# Reading a nanobody interface on a sigma24-like protein

The target is a sigma24-like specialized sigma subunit of RNA polymerase from Actinomycetes, possibly just one domain of it. The site is a mostly helical surface near its N-terminus, mixing charged and hydrophobic side chains.

Target sequence: MRDEAGFTDFVHDRSTALLRTAVLLVGGDRGHAEDLLQGVLERMYVRWARIEGPPEAYARRALAHAAVNRWRSRRRRPPEQPLRDPDPGGAAPGDGAATVDLRDALVRALLTLPPRQRAVLVLRYLDDLPEDEVARALGCSVGTVKSQASRGLSRLRDRSAHLEISTGGTR

Starting nanobody: QVQLVETGGGLVQPGGSLRLSCTASGFTSRMRMTTWYRQAPGKQRELVAVITSRDGYTNYTDSVRGRFTISRDNTKNMVYLQMNSLKPEDTAVYYCNVIPYFSWGQGTQVTVSS

Predicted starting complex, target first:
């Protein structure tokens, strides 16, 4: 099983970063993110010998596709609440909670965005995917990717400006 | 935070059988893809068996194919490794792993000796 060792090495080396992407794509729920990433990785295992090009790029595109499919199948239900995990401070080294720091202001702001805007910002700016790849992964036009990015960034600026108004008047 | 717990090892004579169990604590979804590895003294850890959620697809390393069976109990969120026709070369510490996490528990010792 020479190909088996390559898959094991890939998961060992990349799963923390991929889980971070999955958590952000699904709106912060670790259980949903784990399930999403498990599905992607088990499909990659079955196809491992046939995957061409960098496996991490393949995995990120597959995560985006899976997140869209999950979002579409859940449209008739209310979305989950924004992240409500207990305070993650003080997590032990090697703890799965260290994968995504939910105390990070940028992470929290991203998690308040509508799902498609959040996915566009995560894939474009955190994962550095080109606009056309994001469009293909999300099943939309490049124009939609651009407009969702613009709207997402505008909402992040409005939150930043609101916070500055709250704190910036004195010092 | 995610902790794998392996049980069911022991000392057995050649030709005997053992059933190993794997469960995960701190894992908030159901285990979908789970793997068994083993490590004999002085050797590298090697993959033994894989199970996925799709139709129970399984795969095995050649040295155990036909003797070992990996299975899953979804109601208990547990994975098993049934080991039959055990041989001295199967002697190792056995570990389970669930993706996407790649961490090692204490494992469970299997010793096949006459």
């Amino acid at each position: 099983m020479r190909d088996e060792a390559g898959f094991t090495d890939f998961v060992h080396d990349r799963s923390t970063a991929l889980l971070r992407t999955a958590v952000l794509l699904v709106g912060g729920d670790r259980g949903h993110a784990e399930d999403l990433l498990q599905g992607v990785l088990e499909r990659m295992y079955v196809r491992w010998a046939r995957i061409e090009g960098p496996p991490e790029a393949y995995a990120r595109r597959a995560l985006a596709h899976a997140a869209v499919n999950r979002w579409r199948s859940r449209r008739r239900r209310p979305p989950e609440q924004p992240l409500r995990d207990p305070d993650p401070g003080g997590a032990a080294p090697g703890d799965g909670a260290a994968t995504v720091d939910l105390r990070d202001a940028l992470v929290r702001a991203l998690l308040t965005l509508p799902p498609r805007q959040r996915a566009v910002l995560v894939l474009r700016y955190l994962d550095d995917l080109p606009e056309d790849e994001v469009a293909r992964a999300l099943g939309c036009s490049v124009g939609t990717v651009k407009s969702q990015a613009s709207r997402g960034l505008s909402r992040l600026r409005d939150r930043s400006a609101h916070l500055e108004i709250s704190t910036g008047g004195t010092r | 935070q995610v902790q794998l717990v392996e049980t069911g090892g022991g000392l057995v004579q050649p030709g005997g059988s053992l059933r190993l169990s794997c469960t995960a604590s701190g894992f908030t979804s159901r285990m979908r893809m789970t793997t068994w590895y083993r490590q004999a003294p002085g050797k590298q850890r090697e993959l033994v068996a894989v199970i996925t959620s799709r139709d129970g697809y399984t795969n095995y390393t050649d040295s155990v194919r036909g003797r070992f069976t990996i299975s899953r109990d979804n109601t208990k969120n547990m994975v098993y490794l049934q080991m039959n026709s055990l041989k001295p070369e199967d002697t190792a510490v056995y570990y389970c792993n669930v993706i996407p996490y790649f961490s090692w528990g204490q494992g469970t010792q299997v010793t096949v000796s006459s």

All structures and binding effects here are computational predictions, with no experimental measurements behind them. Each candidate mutates the incumbent, the best nanobody so far. Numbering is sequential along each chain, not by an antibody scheme.

## Candidate 1

Q: What is the expected outcome of mutating the binder's glycine 26 to tyrosine, phenylalanine 27 to methionine and arginine 30 to phenylalanine?

A: Binding is likely impaired. In CDR1, binder Phe27 loses its packing against target Glu34 and Gln38, and position 30 its backbone hydrogen bond to Gln38. The new tyrosine only grazes the target, and the pose shifts.

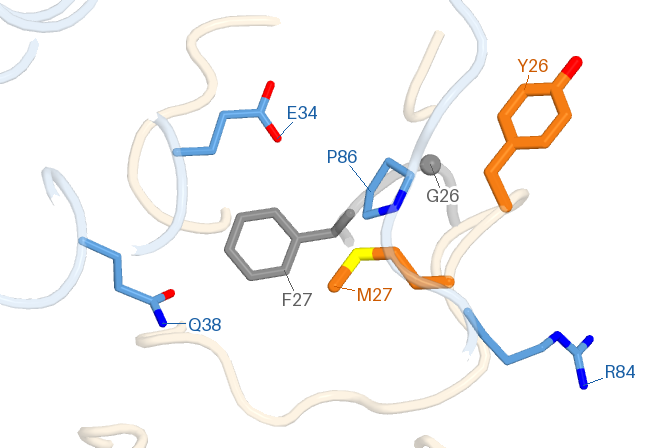
Glycine 26 to tyrosine and phenylalanine 27 to methionine near target Glu34 and Gln38, with old side chains gray, new ones orange and target residues blue. Only one of the repeated predictions is pictured each time, with dashes for its possible hydrogen bonds; a bond that most other predictions lack is treated as absent in the text.

## Candidate 2

Q: Do serine 29 to glycine, isoleucine 99 to proline and phenylalanine 102 to proline make a stronger binder?

A: No, it is predicted to bind about as well. Binder Ser29's hydrogen bonds to target Glu34 and Gln38 disappear, and both CDR3 prolines make less contact than the residues they replace. These losses leave the tie unexplained.

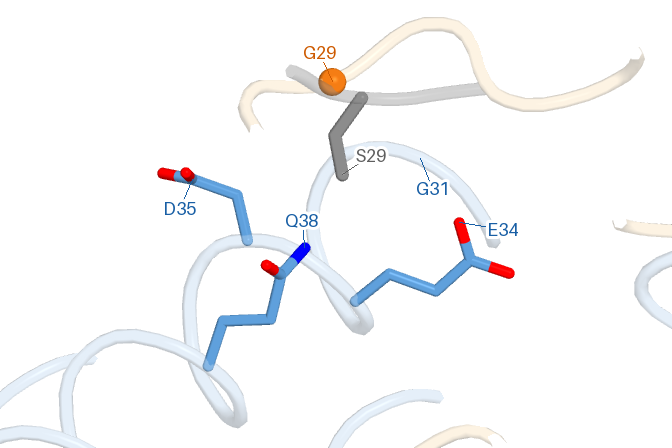
Serine 29 to glycine, with target Gly31, Glu34, Asp35 and Gln38.

## Candidate 3

Q: Do serine 53 to alanine, asparagine 59 to tyrosine and phenylalanine 102 to tryptophan affect binding?

A: They seem to: predicted binding weakens. Binder Ala53 lacks the hydroxyl that bonded to target Glu42, a possible cause. The tyrosine trades target Met1 for Glu4, while the tryptophan keeps phenylalanine's partners.

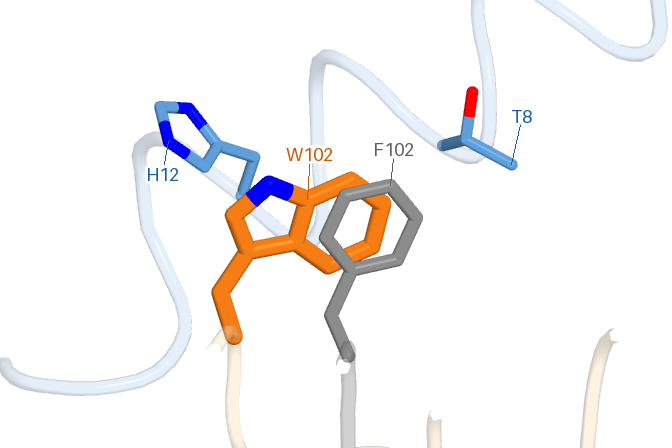
Phenylalanine 102 to tryptophan, with target Thr8 and His12.

## Candidate 4

Q: How is phenylalanine 102 to isoleucine expected to compare with the incumbent?

A: Binding is likely improved, and this becomes the incumbent. Binder Ile102 still rests against target Thr8 and His12 and adds Val11, which binder Ile99 now also reaches. A branched aliphatic side chain may fit this helix face better than a flat ring.

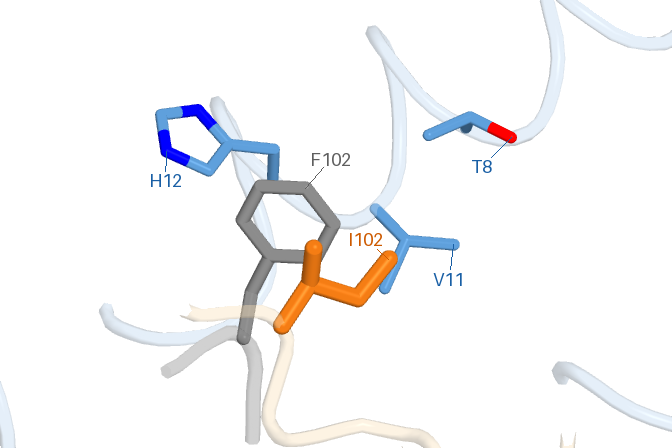
Phenylalanine 102 to isoleucine, with target Thr8, Val11 and His12.

## Candidate 5

Q: Is the arginine 54 to tyrosine variant a stronger binder?

A: No, its modelled binding is about the same. At this CDR2 position, a backbone hydrogen bond to target Glu42 gives way to packing against Glu42, Arg43 and Val46, apparently an even trade.

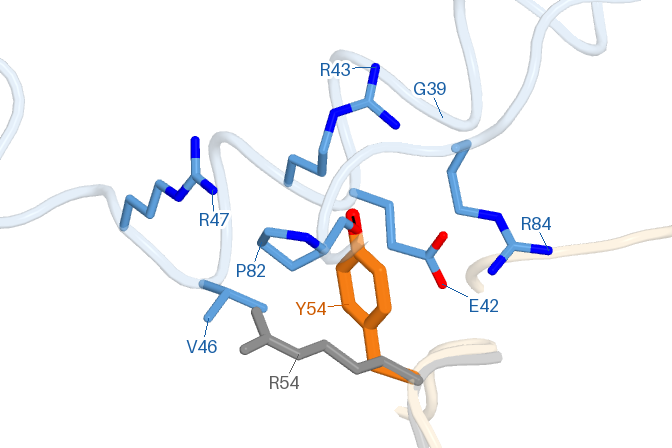
Arginine 54 to tyrosine, with target Glu42, Arg43, Val46 and Arg47.

## Candidate 6

Q: Does serine 29 to glycine, by itself, affect binding?

A: It seems to: computed binding weakens. Binder Gly29 keeps the backbone bond to target Glu34 but loses the side-chain bonds to Glu34 and Gln38. That loss may be the cost, though candidate 2 absorbs it alongside other mutations.

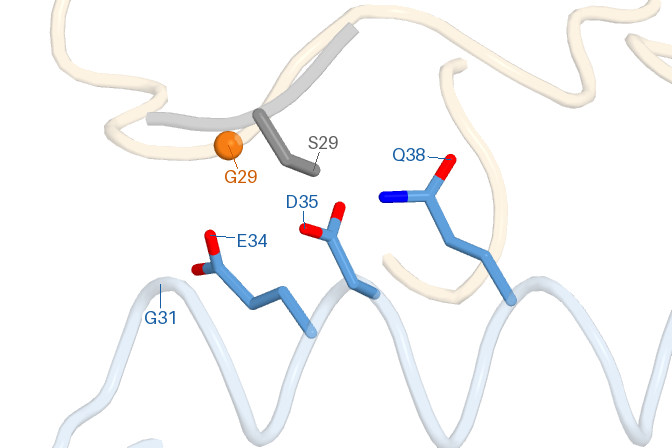
Serine 29 to glycine, with target Glu34, Asp35 and Gln38.

## Candidate 7

Q: What is expected from serine 53 to asparagine, proline 100 to leucine and isoleucine 102 to phenylalanine?

A: Binding is likely impaired. Binder position 53 loses its side-chain bond to target Glu42, and position 100 gains packing but loses its backbone bond to target Ser15. The restored phenylalanine also reaches target Val11, so that contact alone cannot explain isoleucine's earlier advantage.

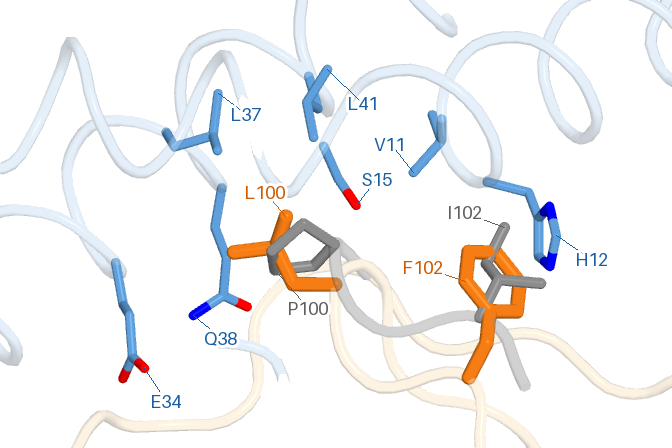
Proline 100 to leucine and isoleucine 102 to phenylalanine, with target Val11, Ser15 and Leu37.

## Candidate 8

Q: Do threonine 28 to aspartate, valine 50 to arginine and threonine 52 to histidine make a stronger binder?

A: No, it is predicted to be far weaker, and no reliable bound arrangement emerges. The original residues meet target Glu34, Tyr45 and Glu42, respectively. Aspartate might repel Glu34, and the larger CDR2 residues might crowd the interface, but both are guesses.

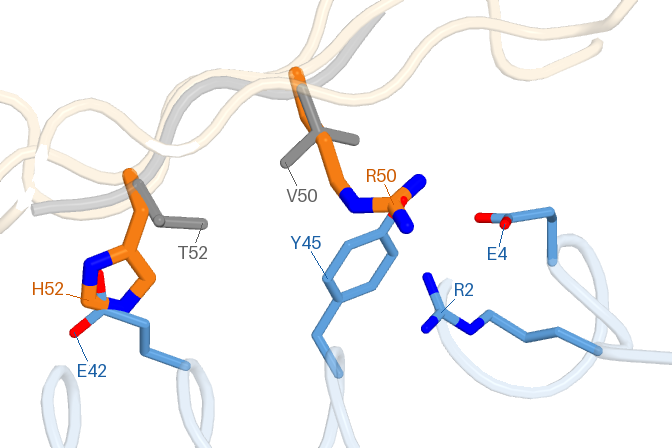
Valine 50 to arginine and threonine 52 to histidine, overlaid on the incumbent's pose, with target Glu42 and Tyr45.

## Candidate 9

Q: Does aspartate 55 to glutamate affect binding?

A: It doesn't appear to in the prediction. The charge is conserved, and neither side chain makes lasting contact with the target from this CDR2 position.

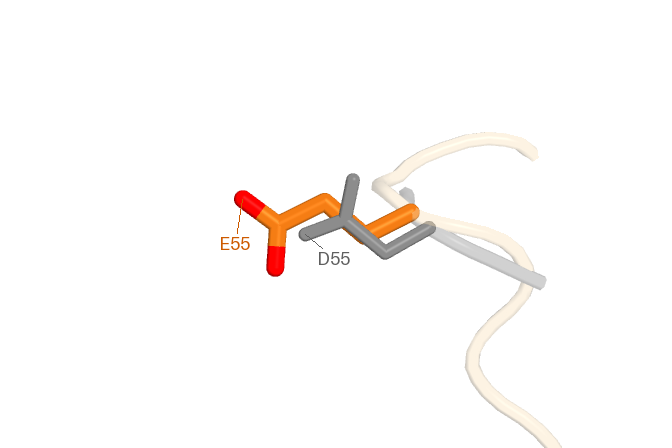
Aspartate 55 to glutamate, with no target residue close enough to draw.

## Candidate 10

Q: What is the expected outcome of arginine 32 to tyrosine?

A: Binding is likely impaired. In CDR1, binder Arg32 forms a salt bridge with target Asp35. Tyrosine lies against Asp35 and keeps the backbone bond to target Gln38, but cannot pair charges, which suggests this acidic spot wants a cation.

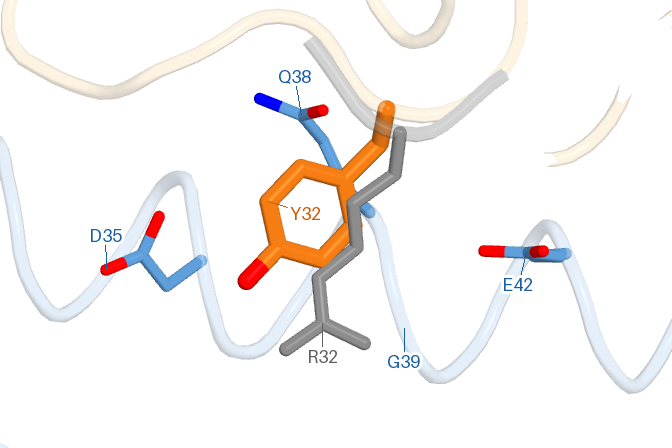
Arginine 32 to tyrosine, with target Asp35, Gln38, Gly39 and Glu42.

## Candidate 11

Q: Do arginine 54 to tyrosine, aspartate 55 to glutamate and glycine 56 to aspartate make a stronger binder?

A: Yes, it is predicted to be stronger and becomes the incumbent. Binder Tyr54 keeps the backbone bond to target Glu42, lies across Glu42, Arg43 and Val46, and hydrogen-bonds to Arg47. Binder Tyr57 settles against target Tyr45 and Val46, though binder Ser29 lets go of target Glu34.

The first two mutations are neutral singly, and binder Asp56, never tried alone, makes no persistent contact. The trio may reshape CDR2 or suit the nearby target arginines electrostatically.

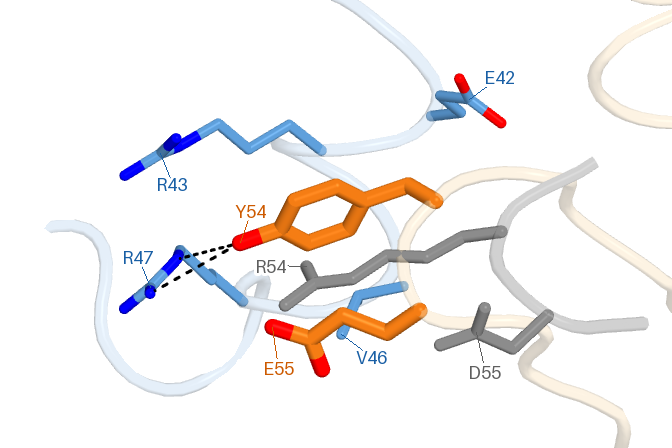
Arginine 54 to tyrosine and aspartate 55 to glutamate, with target Glu42, Arg43, Val46 and Arg47.

## Candidate 12

Q: Do glycine 26 to isoleucine, arginine 32 to lysine and isoleucine 102 to valine affect binding?

A: They seem to: modelled binding weakens. Binder Lys32 pairs with target Asp35 but drops arginine's salt bridge to Glu42. The shorter valine loses hold of target Thr8 and Val11, while position 26 stays off the interface. Either loss could matter.

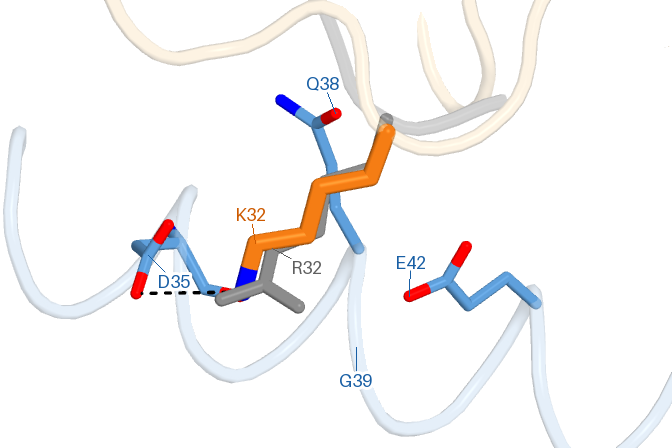
Arginine 32 to lysine, with target Asp35, Gln38 and Glu42.

## Candidate 13

Q: What is expected from phenylalanine 27 to leucine, threonine 28 to leucine and tyrosine 57 to phenylalanine?

A: Binding is likely comparable. Binder Leu27 only brushes target Glu34, but Leu28 may compensate by meeting target Arg30 and Gly31 and bonding to Glu34 through its backbone. Binder Phe57 keeps tyrosine's partners without the hydroxyl.

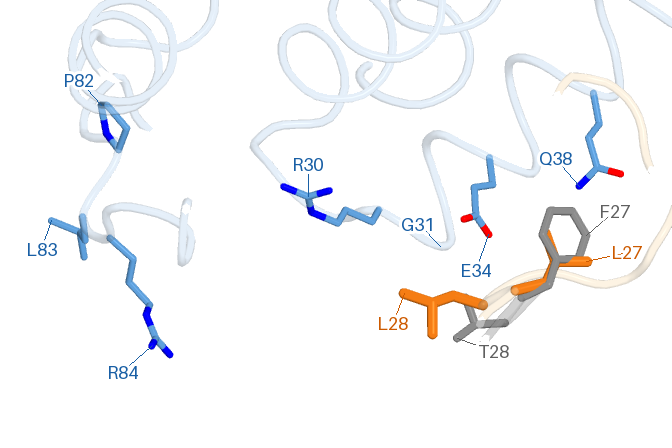
Phenylalanine 27 and threonine 28 to leucine, with target Arg30, Gly31, Glu34 and Gln38.

## Candidate 14

Q: Do threonine 28 to lysine, arginine 30 to threonine and arginine 32 to serine make a stronger binder?

A: No, it is predicted to be weaker. Binder Lys28 gains contact with target Gly31 and Glu34, and Thr30 keeps the backbone bond to target Gln38. The likeliest liability is binder Ser32, which gives up the salt bridges to target Asp35 and Glu42.

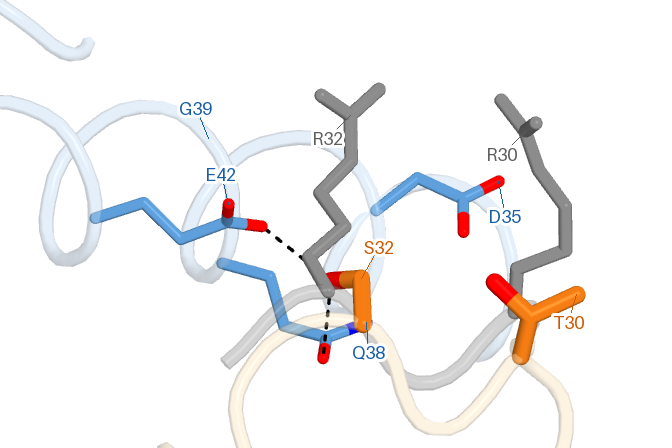
Arginine 32 to serine and arginine 30 to threonine, with target Asp35, Gln38 and Glu42.

## Candidate 15

Q: Does isoleucine 99 to glycine affect binding?

A: It seems to: predicted binding weakens greatly, and the pose moves. Binder Ile99 nestles against target Val11 and Leu41, which glycine hardly reaches. Proline is tolerated here in candidate 2, so glycine may hurt by both removing hydrophobic bulk and loosening CDR3.

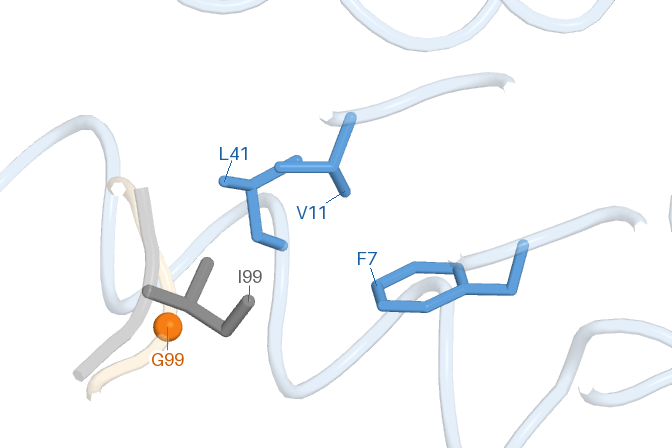
Isoleucine 99 to glycine, with target Phe7, Val11 and Leu41.

## Candidate 16

Q: What is the expected outcome of methionine 33 to leucine, tyrosine 101 to methionine and isoleucine 102 to phenylalanine?

A: Binding is likely impaired. Binder positions 33 and 102 keep their partners, but Met101 loses tyrosine's hydrogen bonds to target Arg30 and Glu34. That loss and the reversal of candidate 4 are both plausible causes.

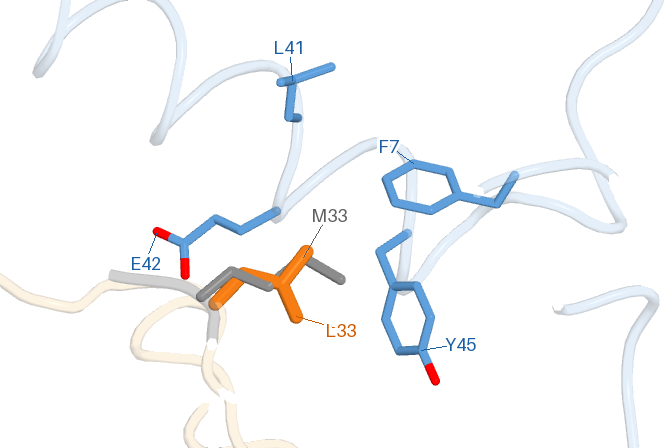
Methionine 33 to leucine, with target Phe7, Leu41, Glu42 and Tyr45.

## Candidate 17

Q: Is the serine 29 to histidine variant a stronger binder?

A: No, it is expected to bind about as well. Binder His29 swaps a hydrogen bond to target Gln38 for one to the backbone of Gly31, and stays against Asp35. One polar contact seems to substitute for another.

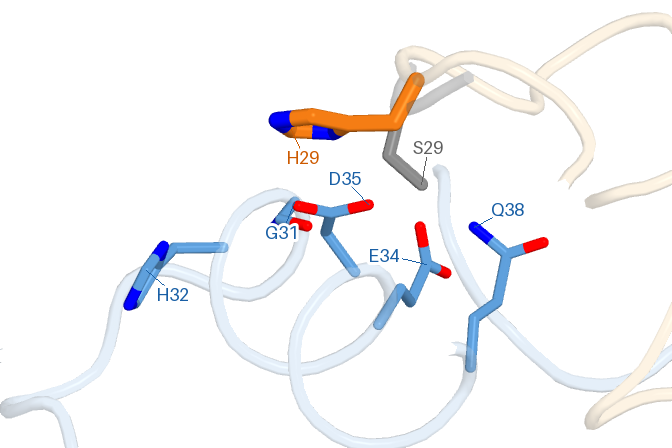
Serine 29 to histidine, with target Gly31, Asp35 and Gln38.

## Candidate 18

Q: Does asparagine 59 to arginine affect binding?

A: It doesn't appear to in the model. Binder Arg59 exchanges packing against target Met1 for a salt bridge with Glu4. The cost of stripping water from those charges may cancel the benefit.

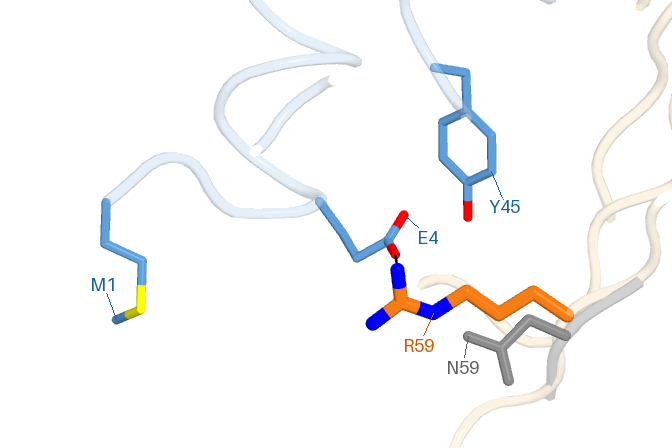
Asparagine 59 to arginine, with target Met1, Glu4 and Tyr45.

## What this target wants

The best design is candidate 11, which carries Ile102 from candidate 4 plus Tyr54, Glu55 and Asp56. It is predicted to bind far better than the start, with moderate confidence in the modelled interface.

Final nanobody: QVQLVETGGGLVQPGGSLRLSCTASGFTSRMRMTTWYRQAPGKQRELVAVITSYEDYTNYTDSVRGRFTISRDNTKNMVYLQMNSLKPEDTAVYYCNVIPYISWGQGTQVTVSS

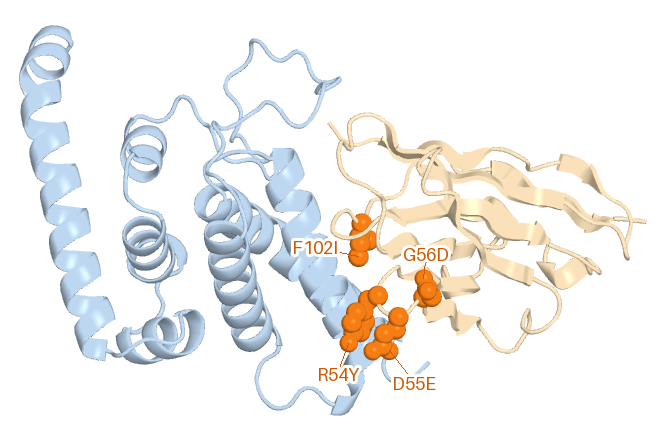
The final complex, with the target pale blue, the binder pale orange and side chains that differ from the start as orange spheres.

In the binder's CDR3, the predictions favor isoleucines at 99 and 102 against target Thr8, Val11 and Leu41. In CDR1, they favor arginine at 32, between target Asp35 and Glu42, and a hydrogen-bonding side chain at 29. In CDR2, they favor Tyr54 together with acidic residues at 55 and 56, near target Arg43, Val46 and Arg47.

Evidence from combined mutations more tentatively supports keeping the binder's Ser53, Pro100 and Tyr101 for their hydrogen bonds, and small residues at 50 and 52. The predictions argue against glycine at 99 or at 29 alone, an uncharged residue at 32, and a return to an aromatic ring at 102.